Fitting a helical minibinder to an ArsR-type domain

A surface that mixes exposed hydrocarbon with charged groups sets a binder two chemical tasks. It must cover the nonpolar side chains, and it must leave each nearby charge with either water or a suitable partner. The target here, an HTH arsR-type domain-containing protein from Nitrososphaerota, has such a surface, with helices that display phenylalanine, leucine and isoleucine among acids and lysines. All structures and binding outcomes below are computed predictions, not experimental measurements.

The target sequence is: MINNNADDNGKALEALFEPQNAEILANLEDGPKTSSELVEILGIKEEKLDEQISYLKEMEFVIKTDKDGSVYYSVDKDKLSKVLENDDNFKNIDNGLAKLDSFLN

The starting binder, 87 residues in three helices, is: SPSPYIQALMEVADLLERIRGTLKKNLKRVKSKELKKKIRDVIATIEDLMERVQKVIEAGEDHPEEVPELEEIIEIFKKILAALKKL

Modelled complex:
């Protein structure tokens, strides 16, 4: 269909496996961080970080918050959890394993 | 040689082992704590099912009427394995 639900979730999972995206998201899972903190942790150039964060915001994994004059980035944990719940790969795995479990009972 | 029923169970066990191996390789690439937890939970379920399948094989009973359902499960697992290898 033209609906992007399953295909967009599949691309979202692939983004979690890309090393640079995965590392940014993993560090944000520990709590909100500024771009300066992320540059220091990841050891990448600020321009590259800005590009990847723009992409992750477009995908709605990352939220930008302005607090007390500082810009913080955080992960949208609800969106991340929904990607994992709705990903066709994990749904197919869970359903297949459940079918075998039922057969063995 | 084993019955079609036992052969199907052995193929299920083989596919479970291959799916588990692919998931373990993917864990080395994964940084997200949420994704790691999901993969580890799936691996634990696979390991439980592998043990239970092996016990049915070792029991040595024959249930040829169940072969079509096992073949359906085999096809499901083949598709899962193919999709996981694309990641």
């Amino acid at each position: 269909m033209i609906n992007n639900n399953a295909d967009d979730n599949g691309k979202a999972l692939e983004a979690l496996f890309e090393p640079q995206n995965a590392e940014i998201l993993a560090n944000l899972e520990d709590g909100p961080k500024t771009s300066s903190e992320l540059v220091e942790i990841l050891g990448i150039k600020e321009e590259k970080l800005d590009e990847q964060i723009s992409y992750l915001k477009e995908m709605e994994f990352v939220i930008k918050t302005d607090k007390d004059g500082s810009v913080y980035y955080s992960v949208d944990k609800d969106k991340l959890s929904k990607v994992l719940e709705n990903d066709d790969n994990f749904k197919n795995i869970d359903n297949g394993l459940a079918k075998l479990d039922s057969f063995l009972n | 040689s084993p019955s079609p029923y036992i052969q199907a169970l052995m193929e299920v066990a083989d596919l479970l082992e291959r799916i588990r191996g692919t998931l373990k390789k993917n864990l080395k690439r994964v940084k997200s704590k949420e994704l790691k937890k999901k993969i580890r939970d799936v691996i634990a379920t696979i390991e439980d099912l592998m043990e239970r399948v092996q016990k049915v094989i070792e029991a040595g009973e024959d249930h040829p009427e169940e072969v079509p359902e096992l073949e359906e499960i085999i096809e499901i697992f083949k598709k899962i394995l193919a999709a996981l290898k694309k990641l």

The binder's second and third helices lie along the target from Phe90 to Asn105. The loop after its first helix, with the adjoining turns, meets target Phe17, Ala22, Glu23, Glu29 and Leu80. Each variant is made from the best design so far, called the parent, and is compared with it.

The K33N+E34R variant counts as neutral for predicted binding. At the start of binder helix 2, Asn33 gives up lysine's salt bridge to target Asp30 but keeps the backbone hydrogen bond to target Glu29. Arg34 still touches target Leu80 and also reaches Lys77, where the added packing may be offset by repulsion between positive charges.

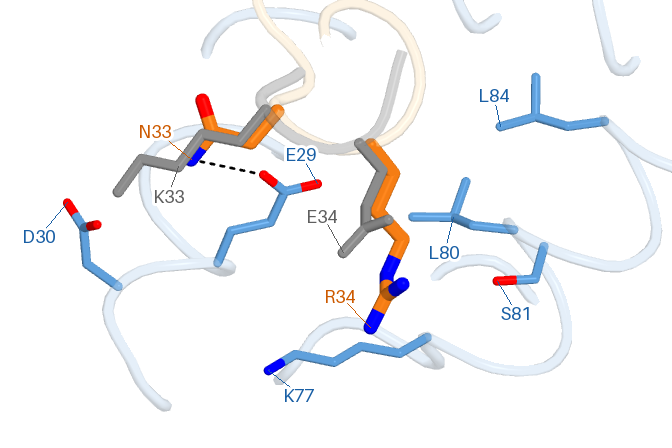
E34R and K33N near target Glu29, Asp30, Lys77 and Leu80, with old side chains gray, new ones orange and target residues blue. The close-ups each come from a single predicted structure, whose polar contacts are dashed; the text counts only contacts that most of the models share.

The S32R+E69T change makes little difference to modelled binding. In the binder loop, Arg32 trades serine's hydrogen bond to target Glu29 for contact with Leu80, while Thr69 in helix 3 stays against target Phe103. Binder Glu34 loses its own contact with Leu80 and binder Lys33 its salt bridge, so gains and losses may cancel.

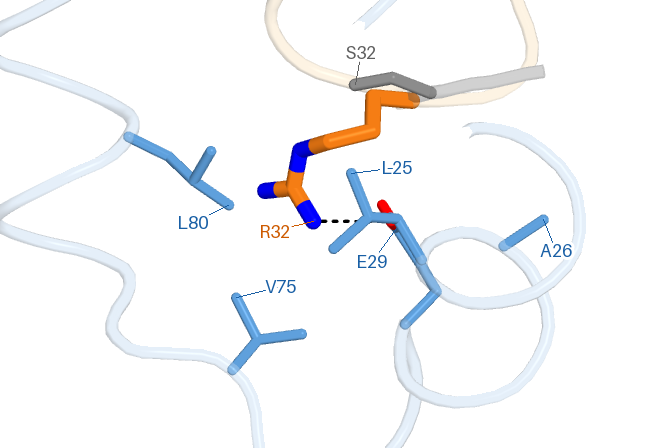
S32R with target Leu25, Ala26, Glu29 and Leu80.

For the V30A+E34M variant, the predicted strength of binding grows, and it becomes the parent. Where binder Glu34 met only target Leu80, Met34 lies across Lys77, Leu80 and Ser81, a patch that plausibly suits a flexible, uncharged chain. The small Ala30 in the loop nearly withdraws from target Phe17, and binder Ile39 gains contact with that ring. Either swap could supply the benefit.

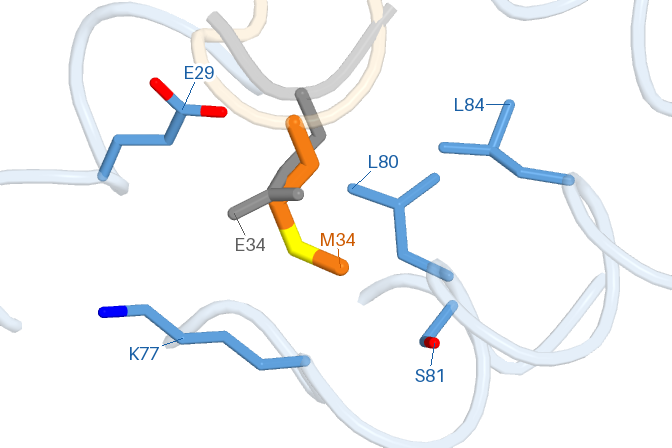
E34M with target Lys77, Leu80, Ser81 and Leu84.

The M34Q+I73L mutation leaves computed affinity about the same, so the parent stays. Binder Gln34 retains only Leu80 of methionine's three target partners, and Leu73 in helix 3 covers target Lys99, Leu100 and Phe103 as isoleucine did. Methionine's wider reach therefore seems dispensable, at least in this pairing.

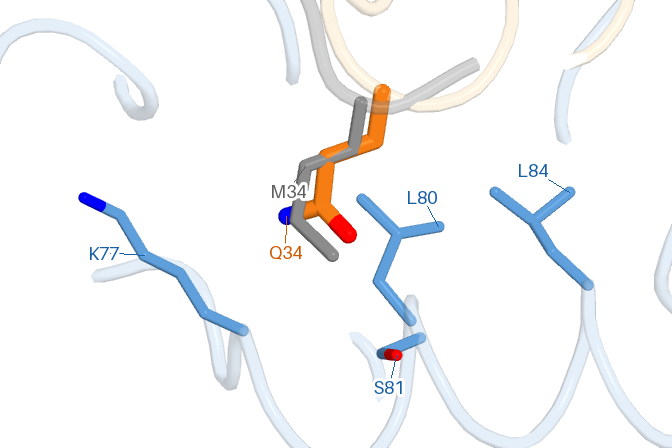
M34Q beside target Lys77, Leu80 and Ser81.

The R29E+E69D variant counts as a loss for predicted binding. Binder Arg29, at the end of helix 1, rests on target Phe17, whereas glutamate finds no lasting partner. Arginine generally suits an aromatic face better than a carboxylate does, which may explain the decline. Binder Asp69 still touches target Phe103, though its shorter chain could also contribute.

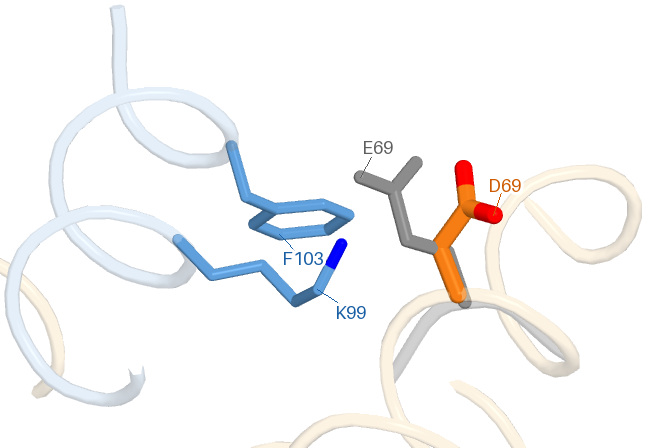
E69D with target Lys99 and Phe103.

The R29V+E72F change hurts modelled binding. Binder Val29 maintains contact with target Phe17 but lacks arginine's length and charge. In helix 3, Phe72 touches target Lys99 without the salt bridge that glutamate made, and binder Ile76 leaves that lysine. The penalty may come from removing either charged residue.

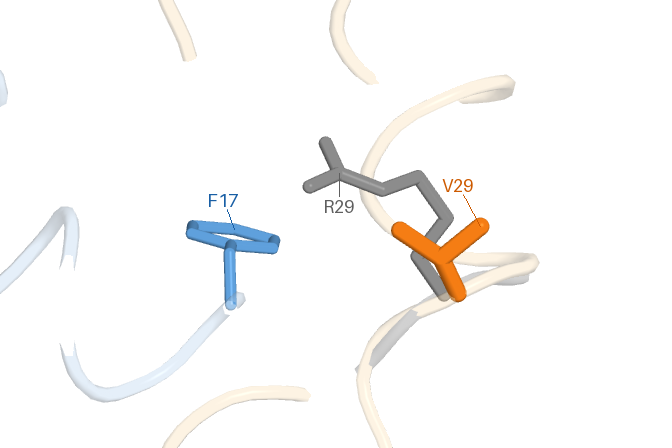
R29V beside target Phe17.

For the L70M+I80S variant, predicted binding strength shrinks sharply, and the binder can no longer be placed reliably. In the parent's third helix, Leu70 meets target Phe103 and Ile80 covers target Asn92 and Ile93. A small, polar serine would probably leave Ile93 poorly covered, but the swap to methionine may share the blame.

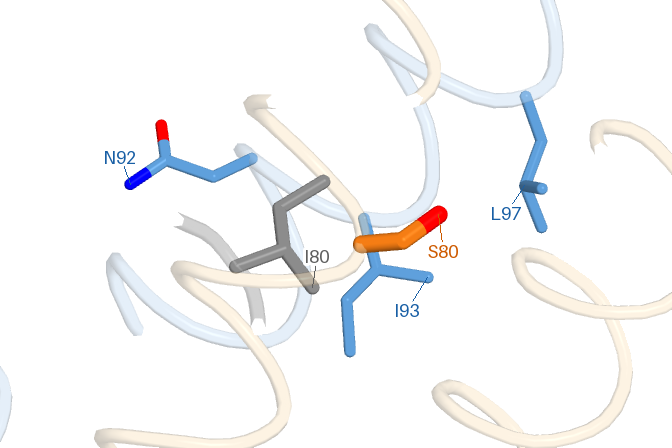
I80S superposed on the parent's pose, with target Asn92, Ile93 and Leu97.

The I39L+E69I mutation boosts computed affinity, and both swaps are carried forward. Leu39 in binder helix 2 keeps target Phe90 but loses Phe17, and binder Arg52 loses its hydrogen bond to target Asn105. Ile69 meets target Phe103 just as glutamate did. The contacts alone do not explain the gain, although hydrocarbon may be a better neighbour for that ring than an acid.

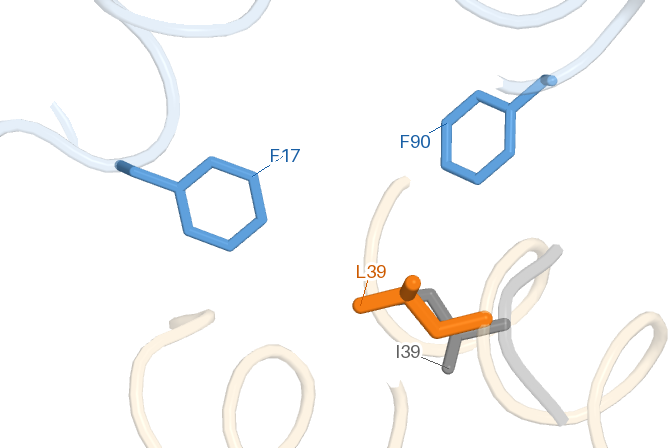
I39L with target Phe17 and Phe90.

The L16G+R29H variant is a setback for predicted binding. Both helix 1 positions lose their target partners, Leu100 for residue 16 and Phe17 for residue 29. Glycine has no side chain to pack and may also loosen the helix. The return of the hydrogen bond from binder Arg52 to target Asn105 does not compensate.

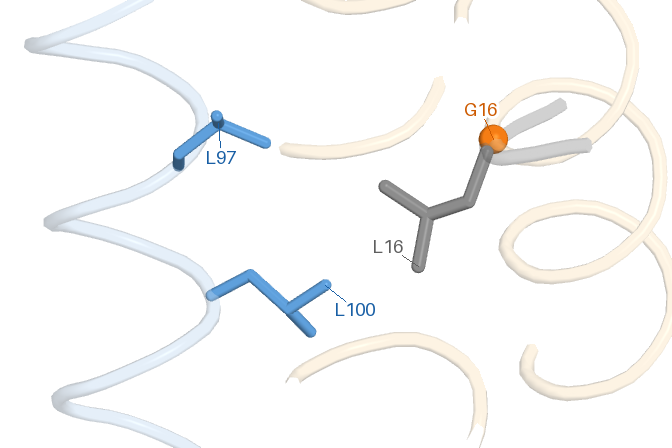
L16G with target Leu97 and Leu100.

The L35K+L49D change severely hurts modelled binding. In binder helix 2, Leu35 lay against target Phe17 and Phe90, which lysine only grazes. Asp49 loses leucine's contact with target Leu97 and sits against Leu100 and Leu104, near the like charge of Asp101. Binder Asn26 and Arg29 also leave Phe17. Both swaps probably pay for bringing a charge into nonpolar surroundings.

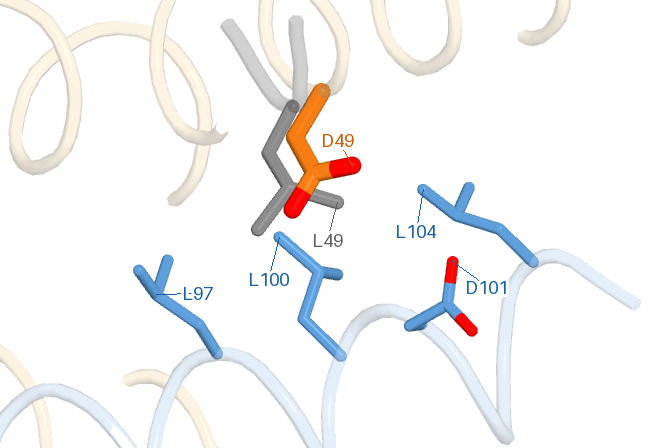
L49D among target Leu97, Leu100, Asp101 and Leu104.

For the L39P+E66D variant, the expected strength of binding falls steeply. Binder Pro39 still touches target Phe90, and Asp66 in helix 3 still touches target Phe103. Nearby packing shifts, however, as binder Leu35 moves from Phe90 to target Leu16 and Leu84, and binder Asn26 leaves target Phe17. Proline lacks the backbone hydrogen used in helical bonding, so distortion of helix 2 is a likely cause.

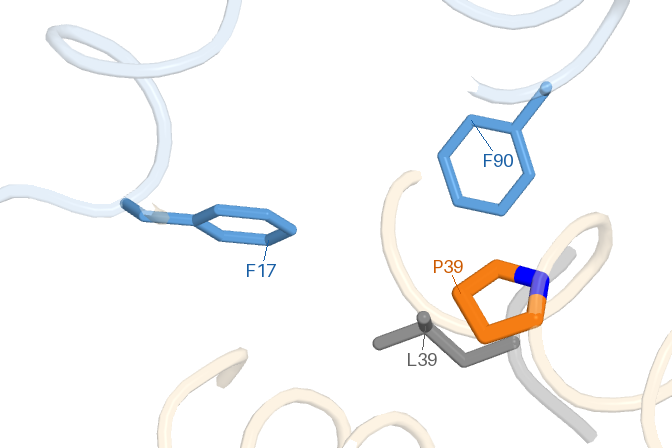
L39P with target Phe17 and Phe90.

The I76Y+L84S mutation compromises predicted affinity. In binder helix 3, Tyr76 contacts target Asn92 and Gly96 in place of isoleucine's partner, Lys99. Binder Ser84 loses the hold that leucine had on target Ile93. Uncovering that nonpolar side chain is a plausible cost, though the bulky tyrosine may matter too.

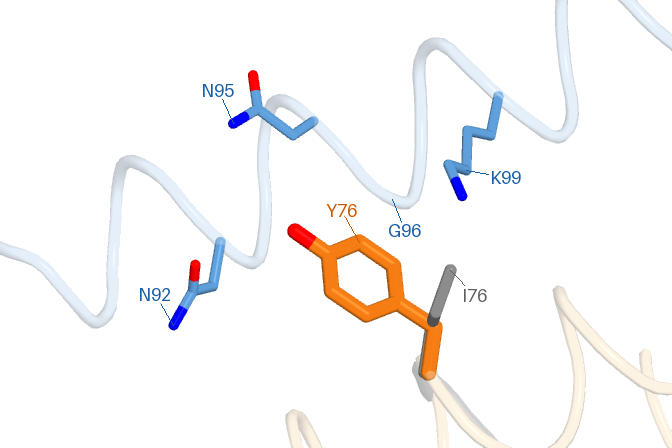
I76Y with target Asn92, Asn95, Gly96 and Lys99.

The F77E+L84V variant ranks as a loss for computed binding. Phe77 in binder helix 3 spans target Gly96, Leu97 and Leu100, whereas glutamate merely brushes Leu100. Binder Val84 preserves contact with target Ile93, while binder Ile80 leaves target Asn92. The missing ring is the likelier cause, since a glycine on the target leaves room for a broad nonpolar partner.

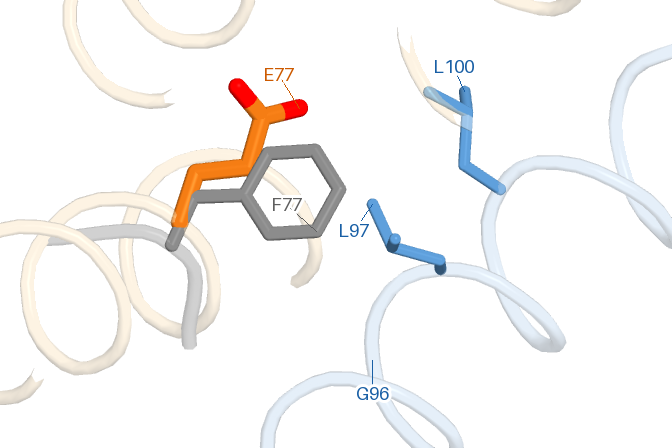
F77E opposite target Gly96, Leu97 and Leu100.

The V42I+E66K change is neutral for predicted binding and is not retained. In binder helix 2, Val42 lightly touches target Phe90, Ile93, Asp94 and Leu97, and the larger isoleucine settles on Phe90. Binder residue 66 remains against target Phe103 despite its reversed charge, suggesting that the sign matters little there.

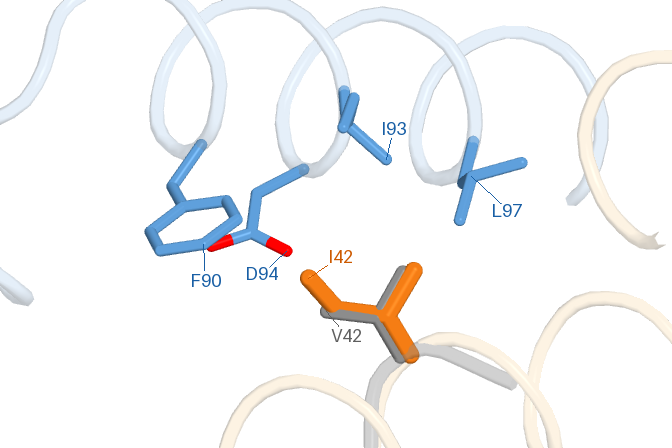
V42I with target Phe90, Ile93, Asp94 and Leu97.

For the S32V+K38R variant, modelled binding grows stronger, giving a new parent. Val32 in the binder loop exchanges serine's hydrogen bond to target Glu29 for nonpolar contact with Ala22 and Leu25, and Glu29 gains a backbone hydrogen bond with binder Met34. In helix 2, Arg38 keeps lysine's contact with target Phe90 and its salt bridge to Asp94. It adds a salt bridge to target Glu85, lies against target Leu84 and hydrogen-bonds to that residue's backbone. Arginine's broad tip can serve several oxygen atoms at once, but the two swaps' contributions cannot be separated.

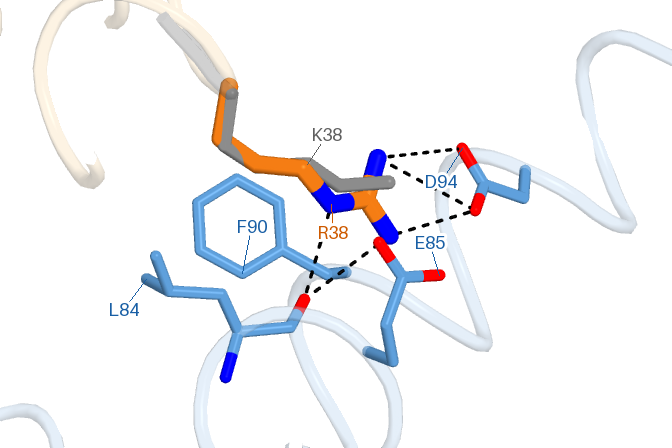
K38R with target Leu84, Glu85, Phe90 and Asp94.

The R29P+L87I mutation greatly compromises predicted affinity, leaving no dependable model of the complex. In the parent, Arg29 meets target Phe17, and the terminal Leu87 lies against target Leu13, Glu14 and Phe17. Proline may deform the end of helix 1, while isoleucine's different branching could disturb packing around the same ring.

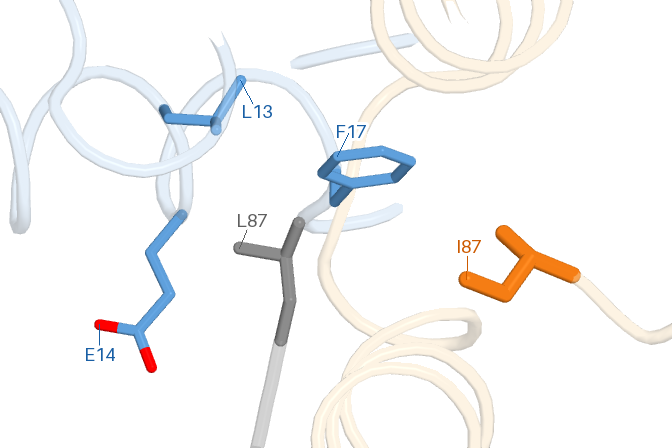
L87I superposed on the parent's pose, with target Leu13, Glu14 and Phe17.

The K31M+K33R variant counts as a heavy loss for computed binding, and its placement is uncertain. Lys31 in the parent's loop touches target Ala22 and forms a salt bridge with Glu23, which methionine cannot reproduce. Binder Lys33 holds target Glu29 through packing and a backbone hydrogen bond, both possible in principle for arginine. These contacts do not readily explain so large a drop.

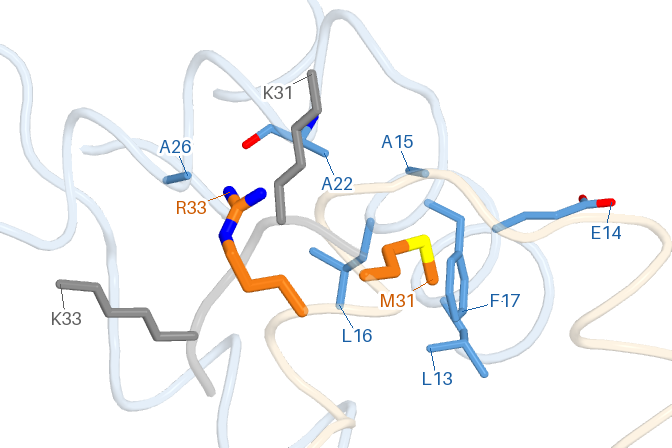
K31M and K33R superposed on the parent's pose, with target Phe17, Ala22 and Ala26.

The K33R+I80H change badly hurts predicted binding, again without a trustworthy bound structure. Histidine would put a polar ring where binder Ile80 covers target Asn92 and Ile93, so the result agrees with the serine variant in suggesting a need for hydrocarbon. Yet both variants with binder Arg33 also fare poorly, and that swap beside target Glu29 cannot be assumed harmless.

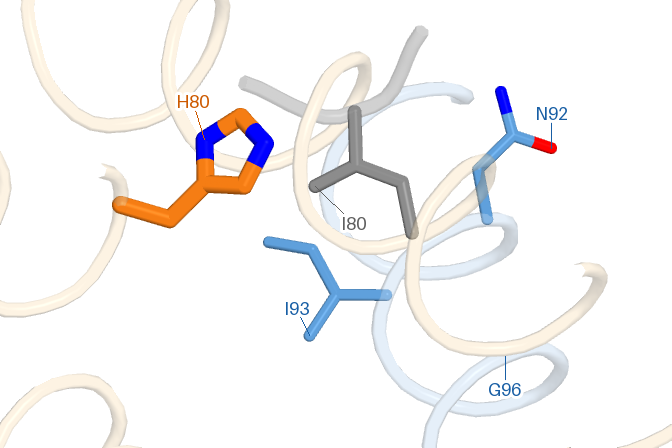
I80H superposed on the parent's pose, with target Asn92, Ile93 and Gly96.

For the R38P+A83S variant, expected binding strength shrinks greatly. Binder Pro38 still touches target Leu84 but forfeits arginine's salt bridges, hydrogen bond and contact with Phe90, and it may bend helix 2. Binder Leu35 also leaves Phe90. In helix 3, Ser83 hydrogen-bonds to target Asn89, which alanine scarcely reached, but this appears to be little compensation.

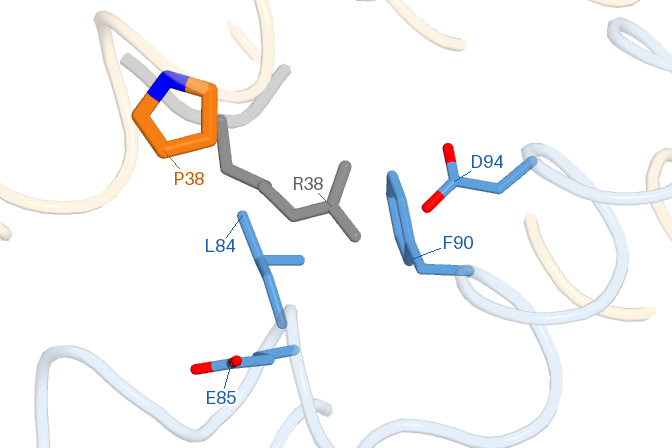
R38P with target Leu84, Glu85, Phe90 and Asp94.

The best design of the series carries V30A+S32V+E34M+K38R+I39L+E69I. It is predicted to bind far better than the starting binder, and its interface is modelled with confidence.

Its sequence is: SPSPYIQALMEVADLLERIRGTLKKNLKRAKVKMLKKRLRDVIATIEDLMERVQKVIEAGEDHPEEVPILEEIIEIFKKILAALKKL

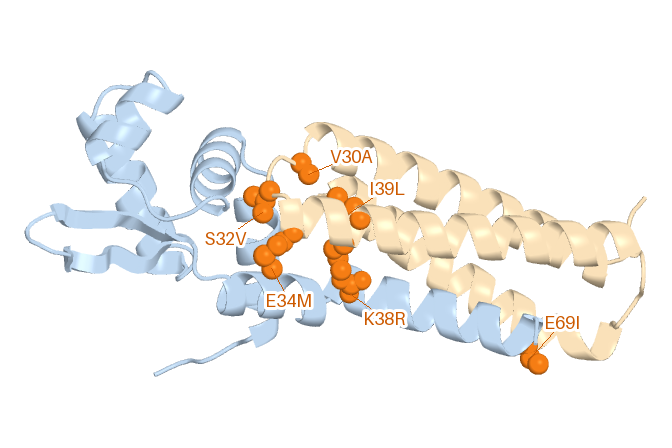
The whole final complex, with the target pale blue, the binder pale orange and the side chains that differ from the start as orange spheres.

For this target, the predictions favor broad nonpolar coverage. Binder Leu35 and Leu39 cover target Phe17 and Phe90 in the final model, with Arg29 and Leu87 also meeting Phe17. Binder Leu16, Leu49 and Phe77 gather around target Leu100, and binder Ile80 and Leu84 cover target Ile93. The best design also places uncharged, nonpolar chains at binder positions 32, 34 and 69, although each arrived with a second swap.

Charges are favored where they have partners: binder Lys31 with target Glu23, binder Arg38 with target Glu85 and Asp94, and binder Glu72 with target Lys99. Binder positions 42, 66 and 73 appear to allow some variation. The predictions argue against charged or small polar groups at the main nonpolar contacts, against proline at helical positions 29, 38 and 39 or glycine at 16, and for keeping binder Arg29, since every variant that replaces it is modelled to bind less well.